# Shaping a nanobody against a bacterial DUF4143 protein

The target is a bacterial DUF4143 domain-containing protein, possibly just one domain of it: MAGPLFESLVTLTVRVAAQVHRARIGHLRTSRGDREIDLVVEGLDGQVVAIEVKLSATVGDADVRHLLWLRDQMPDDVADLVVVTTGKYAYRRPDGVAVIPLGLLGA

The starting binder is a nanobody (VHH): EVQLVESGGGLVQPGGSLRLSCAASGFTISDYAMSWVRQAPGKGLEWIGRINTKDIMFYNPSLESLVTISRDNSKNTLYLQMNSLRAEDTATYYCARQSPGGGLFSHEGLDYWGQGTTVTVSS

The two are predicted to dock like this:
Amino acid sequence: MAGPLFESLVTLTVRVAAQVHRARIGHLRTSRGDREIDLVVEGLDGQVVAIEVKLSATVGDADVRHLLWLRDQMPDDVADLVVVTTGKYAYRRPDGVAVIPLGLLGA
Amino acid sequence: EVQLVESGGGLVQPGGSLRLSCAASGFTISDYAMSWVRQAPGKGLEWIGRINTKDIMFYNPSLESLVTISRDNSKNTLYLQMNSLRAEDTATYYCARQSPGGGLFSHEGLDYWGQGTTVTVSS
């Protein structure tokens, strides 16, 4: 049952960080149900960071497609796109999406 | 004059479903982001979700599995579909129009509100 626990830990971590920075969090869906983003964090200036959660150390193109779509839809509002993983290392993909292990999120 | 009128509330049994309506007048509903907010008896306001002008919906993560926001532009009407209702979902439900520059995920920045419709979930 590692998947639901991992998602719960990520959500809790993001919620605590959002409270410290007075940011809000939300979940995104489209009306046709064809796009979904696990977490969207809005800062005080109205800029958002969109976050997908993957129970894996690896990130492929399919894992980021909804994030990239959101950037195309709301380019003036999106500050960053992130995938949270179980890996060891943080890095930035060529498409600009940040990959961040859960253990490196936080203060 | 901008007006929002909610309807569709009432008594429902636990596990039941309801669809609330919000009829808008004085403005075109598709030109604005619109939100649903609720207030349980004796509690503060709780933001439920928002639909923006591009039909992208944002939901309170604690409620996202229970609710769906939609609108019918031909009727100038916003909807909130609620499923699997529980006693804690008993509240007055408001629709509201988002002012420019308001936050995405809170009841702040809402300039016009309806009077609310009451949902009671009880056996």
């Amino acid at each position: 049952m590692a998947g639901p626990l991992f998602e719960s830990l990520v959500t809790l971590t993001v919620r605590v960080a959002a409270q410290v920075h007075r940011a809000r969090i939300g979940h995104l869906r489209t009306s046709r149900g064809d796009r979904e983003i696990d977490l969207v964090v809005e800062g005080l200036d109205g800029q958002v960071v969109a976050i997908e959660v993957k129970l894996s150390a690896t990130v492929g193109d399919a894992d980021v497609r909804h994030l990239l779509w959101l950037r195309d839809q709301m380019p003036d509002d999106v500050a960053d796109l992130v995938v949270v993983t179980t890996g060891k290392y943080a890095y930035r993909r060529p498409d600009g999406v940040a990959v961040i292990p859960l253990g490196l999120l936080g203060a | 004059e901008v007006q929002l009128v909610e309807s569709g509330g009432g008594l429902v049994q636990p596990g039941g479903s309801l669809r609330l309506s919000c009829a808008a007048s004085g403005f075109t509903i598709s030109d604005y982001a619109m939100s649903w907010v609720r207030q349980a008896p004796g509690k503060g306001l709780e933001w439920i979700g928002r639909i923006n002008t591009k039909d992208i919906m944002f939901y309170n993560p604690s409620l996202e599995s229970l609710v769906t926001i939609s609108r019918d532009n031909s009727k100038n009407t916003l909807y909130l579909q609620m499923n699997s209702l529980r006693a804690e979902d008993t509240a007055t439900y408001y629709c509201a129009r988002q002012s420019p520059g308001g936050g995405l995920f809170s009841h702040e920045g809402l300039d016009y509100w309806g009077q609310g419709t009451t949902v009671t979930v009880s056996s």

The site centres on a target strand running from R24 to R29. The nanobody's CDR2 loop pairs with it, backbone to backbone, and covers a largely hydrophobic patch formed by the target's L28, W69, Q73 and M74. CDR3 sits at the strand's other end, around the target's R24, V40 and E42. Residues are numbered sequentially along each chain, without an antibody numbering scheme.

All structures and binding outcomes here are computed rather than measured. Each round makes one or two replacements in the parent, the best design so far, and compares the result with it.

## Round 1: What does I56T do to binding?

In CDR2, I56 rests against the target's L28, W69, Q73 and M74. With threonine there, the nanobody is expected to be a much weaker binder, so the parent stays. No reliable pose emerges, but a smaller, polar side chain probably covers this hydrophobic patch poorly.

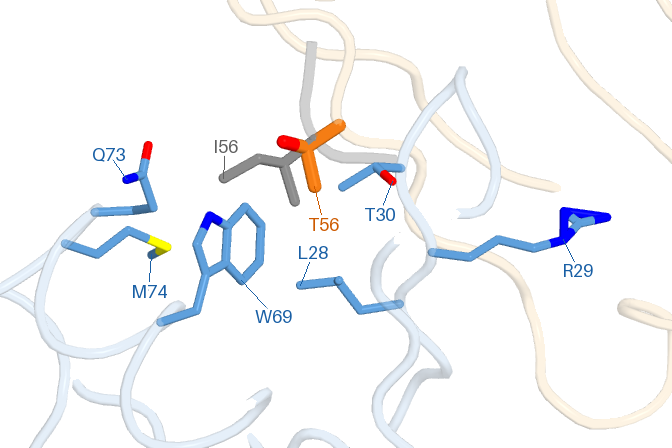
I56T beside target L28, R29, T30, W69, Q73 and M74, with the old side chain gray, the new one orange and target residues blue. In every panel, a dashed line is a polar contact in that particular model; only those that persist from model to model count as bonds in the text.

## Round 2: How do M57L and L104Y fare together?

M57 in CDR2 forms a backbone hydrogen bond with target R29 and lies along R29, T30 and S31. L104 in CDR3 touches target E42 and hydrogen-bonds to it through its own backbone. The pair is expected to give a weaker binder and is dropped. Its binding geometry is uncertain, and either the branched leucine or the bulky tyrosine could be responsible.

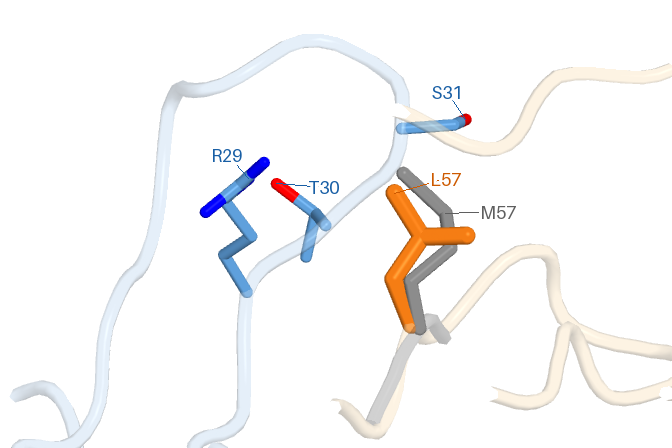
M57L with target R29, T30 and S31.

## Round 3: What happens with M57T and G103D?

The M57 that lies along target R29 to S31 becomes threonine, while G103 in CDR3, which only grazes target E42, becomes aspartate. This variant is expected to be a stronger binder and becomes the parent.

T57 keeps the backbone pairing and adds a hydrogen bond to the backbone of target R29. D103 forms a salt bridge with target R24, though it also sits near the like-charged E42. Elsewhere, binder E64 gains a hydrogen bond to target H27. The new polar contacts plausibly help, but this round cannot apportion the credit.

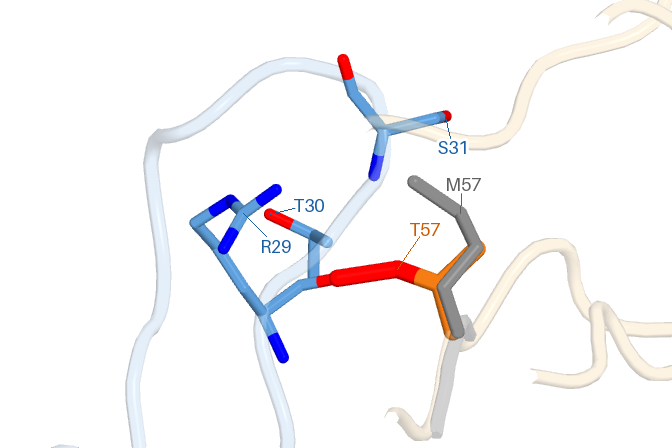
M57T with target R29, T30 and S31.

## Round 4: Where do D55G and F105I lead?

D55 in CDR2 has no steady contact with the target, whereas F105 in CDR3 nestles among target R24, I25, G26, V40 and E42. A weaker binder is expected, and neither replacement is kept. The variant cannot be placed with confidence. Isoleucine may cover less surface than the aromatic ring, though glycine could also loosen CDR2.

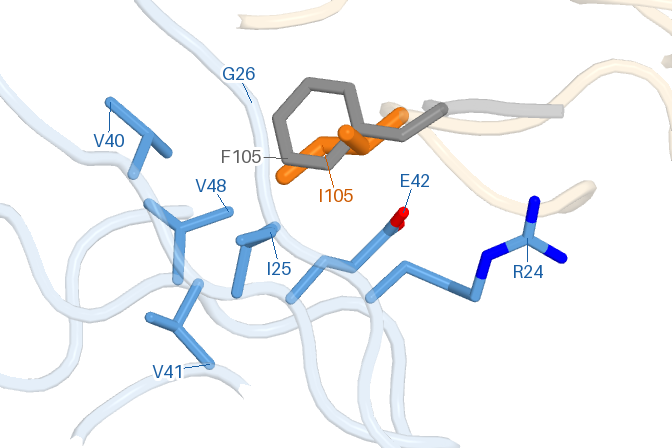
F105I among target R24, I25, G26, V40, V41, E42 and V48.

## Round 5: What comes of pairing L104Y with F105W?

Both replacements enlarge CDR3 side chains. L104 leans on target E42, and F105 spans the surface from R24 to E42. The result is expected to be a much weaker binder, leaving the parent in place. There is no dependable pose to inspect, but two larger neighbouring rings may crowd the loop.

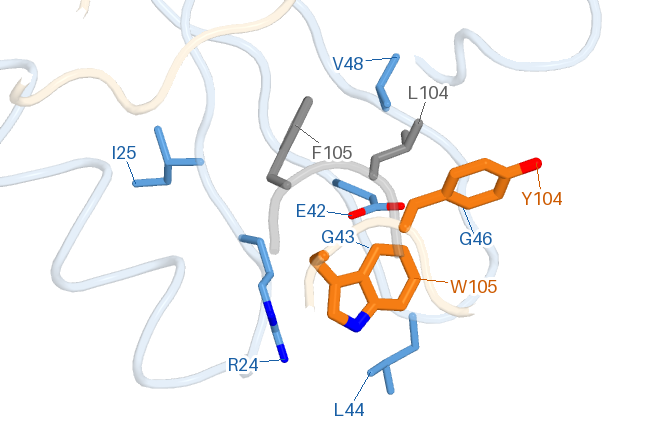
L104Y and F105W laid onto the parent's pose, near target R24, I25, E42, G43, L44, G46 and V48.

## Round 6: How does the design respond to F58S and S106T?

F58 in CDR2 contacts the target's L28 and M74, and S106 in CDR3 touches its R24. This design is expected to be a far weaker binder and is set aside. Its pose is unresolved. Stripping a ring from the hydrophobic patch is a plausible cause, although the extra methyl group at 106 cannot be excluded.

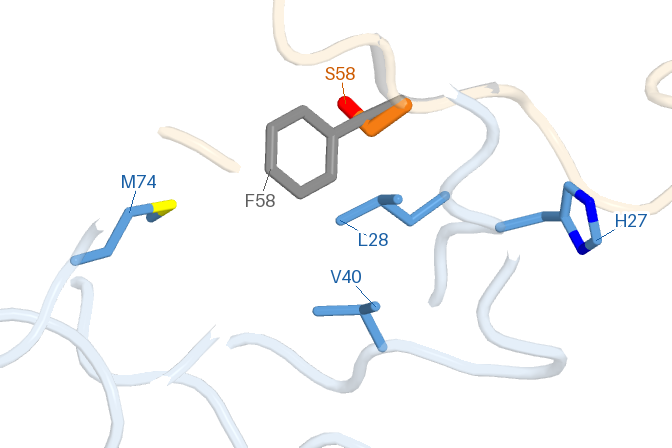
F58S laid onto the parent's pose, with target H27, L28, V40 and M74.

## Round 7: What is the effect of Y59D?

Y59 in CDR2 pairs its backbone with target H27 and lies against R29. Aspartate is expected to make the nanobody a much weaker binder, so tyrosine stays. The modelling yields no trustworthy complex. An acid might seem a natural partner for arginine, but the broad contact offered by a ring probably matters more here.

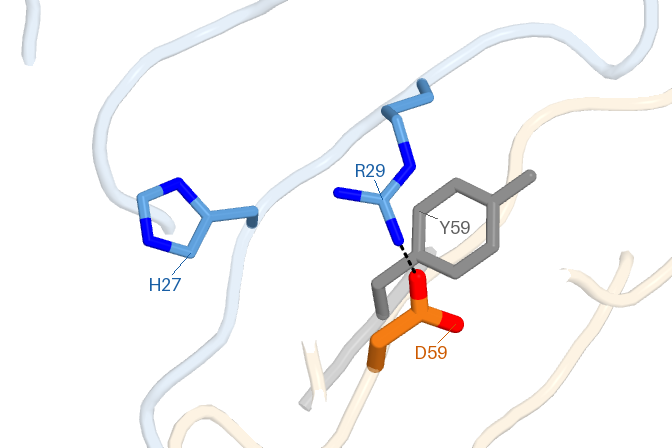
Y59D beside target H27 and R29.

## Round 8: How do two leucines, I56L and T57L, perform?

I56 covers the patch around target L28 and W69, while T57 hydrogen-bonds to the backbone of target R29. The double replacement is expected to be a far weaker binder and goes no further. No clear pose is available. Leucine lacks threonine's hydroxyl and branches farther from the backbone than either original residue, which may suit this strand pairing less well.

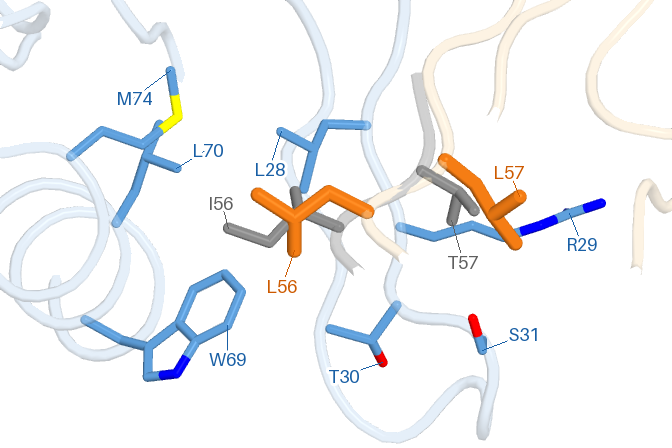
I56L and T57L with target L28, R29, T30, S31, W69, L70 and M74.

## Round 9: What does T57P change?

This time T57, the backbone partner of target R29, is replaced alone. The expectation is a much weaker binder, and the parent is retained. Although the pose is uncertain, chemistry suggests a reason: proline has neither a backbone NH nor a hydroxyl to donate a hydrogen bond, and its ring tends to disrupt paired strands.

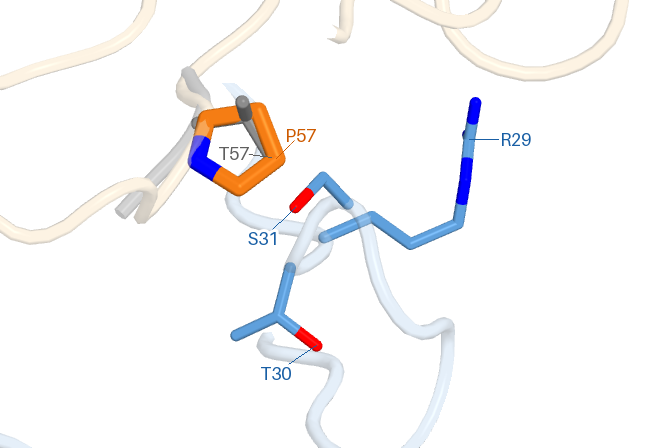
T57P laid onto the parent's pose, beside target R29, T30 and S31.

## Round 10: How does L104M compare with the parent?

L104 touches target E42 and bonds to it through the binder's backbone. With methionine, the design is expected to be a much stronger binder, and it becomes the new parent. M104 preserves both interactions and also reaches target V48. Its longer, unbranched side chain probably settles more easily against this surface.

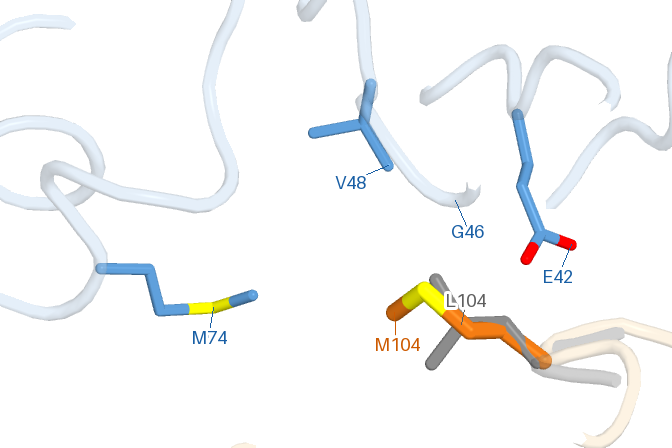
L104M with target E42, G46, V48 and M74.

## Round 11: What follows from adding a charge with S106D?

S106 sits against the target's positively charged R24. The aspartate variant is expected to be a weaker binder and is not kept. D106 maintains the contact and adds a salt bridge to R24, so the contacts do not explain the result. One possibility is crowded negative charge, since binder D103 and E108 already engage that arginine.

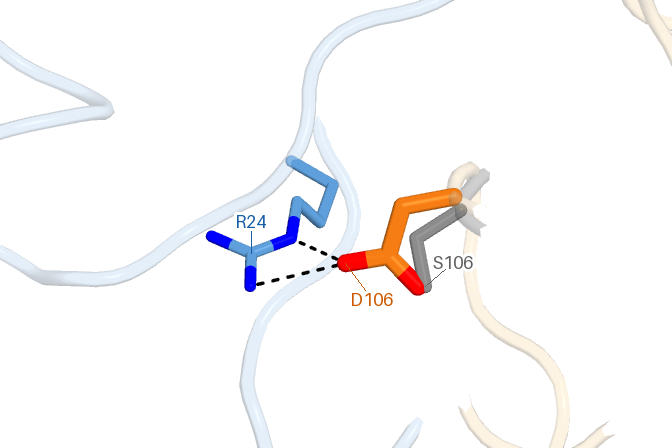
S106D beside target R24.

## Round 12: What does the larger ring of Y59W do?

Y59 lies against target R29 while its backbone pairs with H27. Tryptophan is expected to give a much weaker binder, so the parent stands. With no convincing pose, the cause is open, but the larger ring may be hard to fit alongside the paired strands.

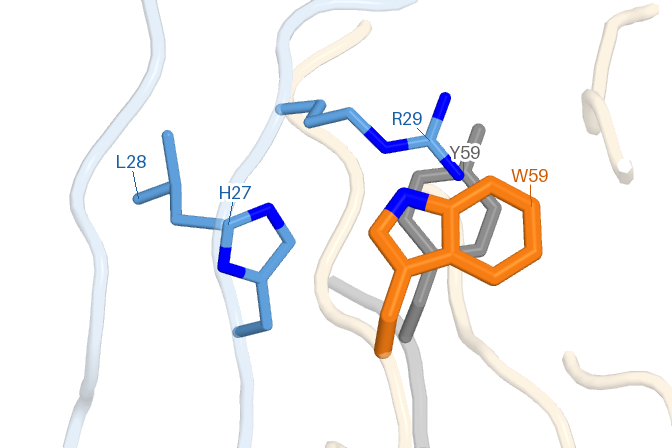
Y59W with target H27, L28 and R29.

## Round 13: And the smaller ring of Y59H?

Histidine now takes the place of the same tyrosine, next to target H27 and R29. This too is expected to be a much weaker binder and is discarded. It has no reliable pose either. Aromatic character alone seems insufficient, and tyrosine's particular size and shape may be what counts.

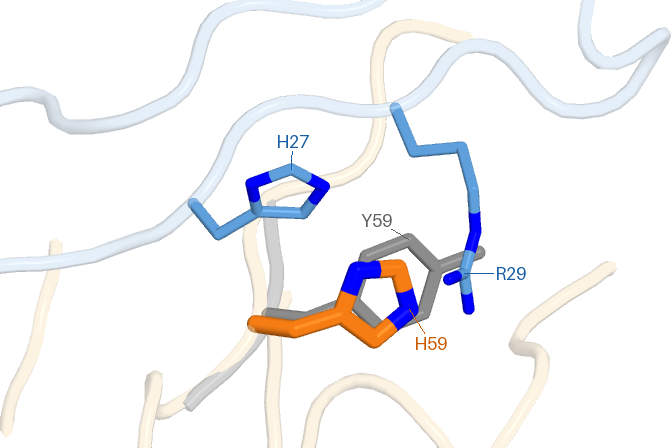
Y59H beside target H27 and R29.

## Round 14: What happens when D103W trades a charge for a ring?

D103 forms a salt bridge with target R24. Replacing it with tryptophan is expected to produce a stronger binder, which takes over as parent.

W103 gives up the salt bridge and spreads across target R24, E42, G43 and L44. Nearby, binder framework residue W47 meets target G26, and the contact with target V48 passes from M104 to F105. Broader packing, perhaps helped by removing an acid near target E42, probably outweighs the lost charge pair.

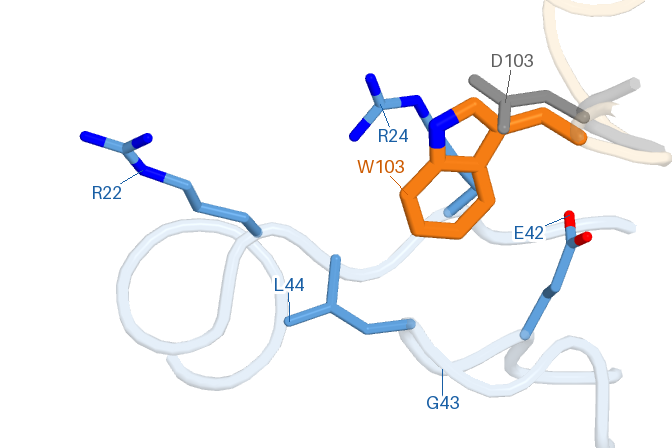
D103W among target R22, R24, E42, G43 and L44.

## Round 15: How does S106E fare in this parent?

S106 still touches target R24, but position 103 is no longer acidic. The glutamate variant is expected to be a much weaker binder, and serine remains.

E106 contacts R24 and forms a salt bridge with it, while binder E108 loses its own. Binder W47 leaves target G26, and the target V48 contact shifts back from F105 to M104. The new acid appears to displace an existing partner and unsettle the surrounding packing.

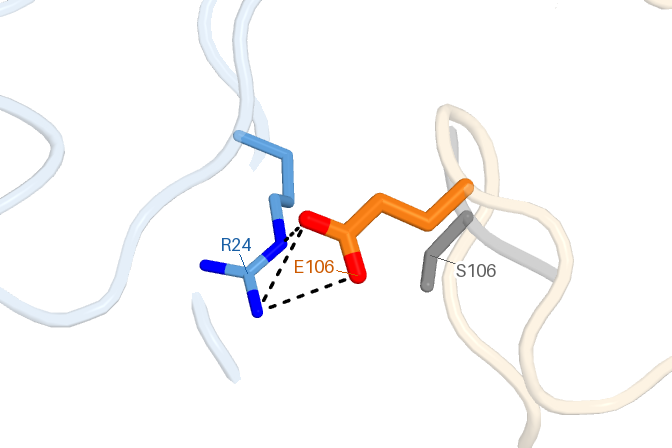
S106E beside target R24.

## Round 16: What if K54E accompanies S106E?

K54 in CDR2 hydrogen-bonds to the backbone of target Q73, and S106 rests on target R24. With both turned to glutamate, a far weaker binder is expected, so the parent is unchanged. The complex cannot be modelled confidently. Glutamate cannot donate a hydrogen bond as lysine's side chain does, but S106E is already unfavorable alone, leaving K54E's share unknown.

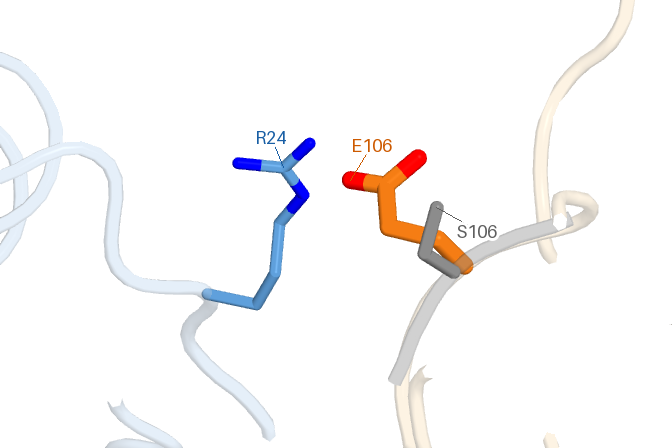
S106E, one of this round's replacements, with target R24.

## Round 17: How does Y59W behave alongside W103?

Y59, still paired with target H27 and lying against R29, again becomes tryptophan. The variant is expected to be a weaker binder and is not carried forward.

This time there is a pose to read. W59 keeps the backbone pairing, touches target H27 and R29, and hydrogen-bonds to R29's backbone, while binder S62 gains a bond to target R15. However, framework residue E64 loses its packing against target H27 and its hydrogen bonds to H27 and R29. The larger ring seems to gain its contacts at a neighbour's expense.

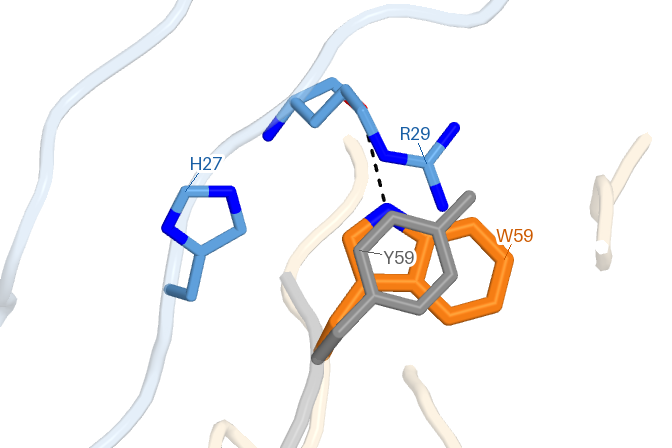
Y59W beside target H27 and R29.

## Round 18: What difference does M104I make?

M104 lies against target E42 and bonds to it through its backbone. Isoleucine is expected to make this a much weaker binder, so methionine stays. I104 retains both interactions, but binder W47 loses target G26 and binder F105 loses target V48. Branching close to the backbone may shift CDR3 enough to disturb packing elsewhere.

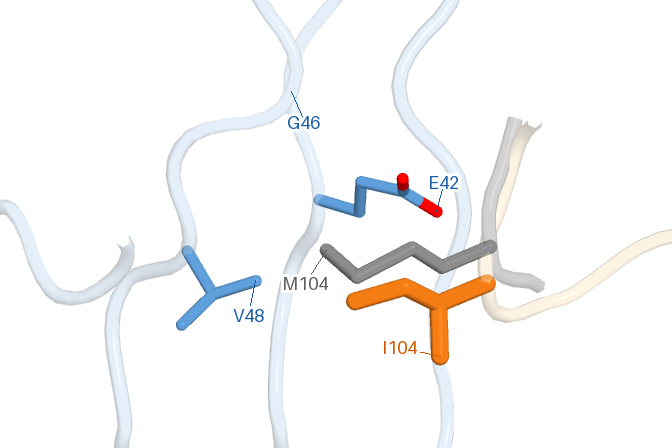
M104I with target E42, G46 and V48.

## Round 19: What does swapping a hydroxyl for a methyl in T57V do?

T57 pairs with the backbone of target R29 and makes a further hydrogen bond to it. The similarly shaped valine is expected to yield a weaker binder, and threonine is kept. V57 holds the backbone pairing but loses the additional bond, which suggests that threonine's hydroxyl contributes in its own right.

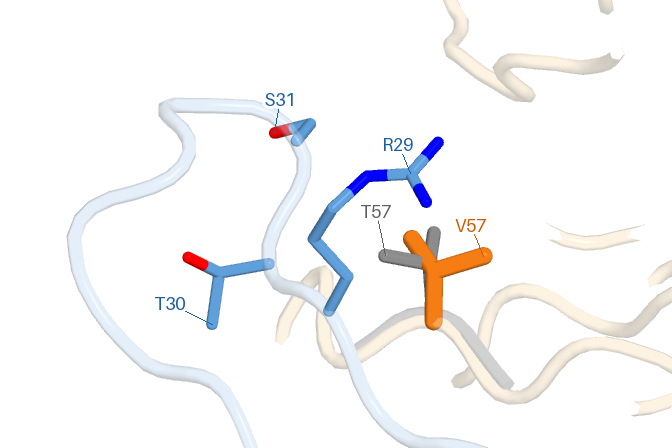
T57V with target R29, T30 and S31.

## The resulting design

The best design overall is the parent established in round 14: EVQLVESGGGLVQPGGSLRLSCAASGFTISDYAMSWVRQAPGKGLEWIGRINTKDITFYNPSLESLVTISRDNSKNTLYLQMNSLRAEDTATYYCARQSPGGWMFSHEGLDYWGQGTTVTVSS

It differs from the start by M57T, G103W (by way of aspartate) and L104M. It is expected to be a much stronger binder than the starting nanobody, and its interface is predicted with confidence.

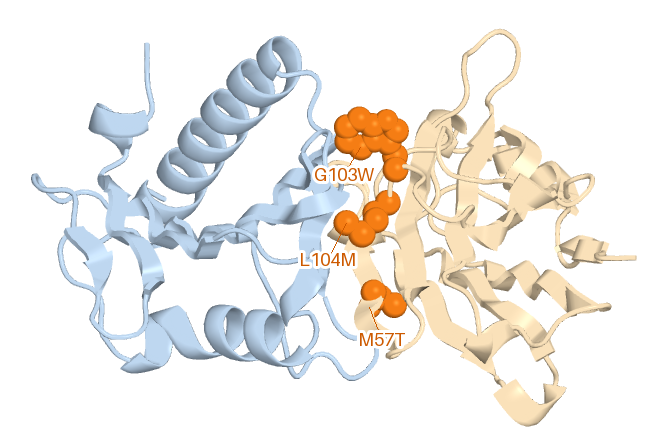
The whole final complex, with the target pale blue, the binder pale orange and side chains that differ from the start as orange spheres.

## What this target wants from a binder

The predictions favor a CDR2 that pairs with the target's H27 and R29 through the backbones of binder positions 59 and 57. Threonine suits 57, apparently because it adds a hydrogen bond, and tyrosine outperforms every alternative tried at 59. Hydrophobic I56 and F58 cover the patch around target L28 and M74, though F58 is only tested in a double replacement. Framework residue E64 adds contacts to the same target strand.

In CDR3, the predictions favor broad packing around target R24 and E42, with tryptophan at 103 and flexible, unbranched methionine at 104. Phenylalanine appears to suit 105, although that evidence also comes from paired replacements. A small, neutral serine at 106 leaves binder E108 free to pair with target R24.

They disfavor a small polar residue at 56, proline at 57, branching at 104 and acids at 106. A new salt bridge or hydrogen bond can still accompany weaker predicted binding, so each replacement is best judged by what its neighbours keep as well as by what it gains.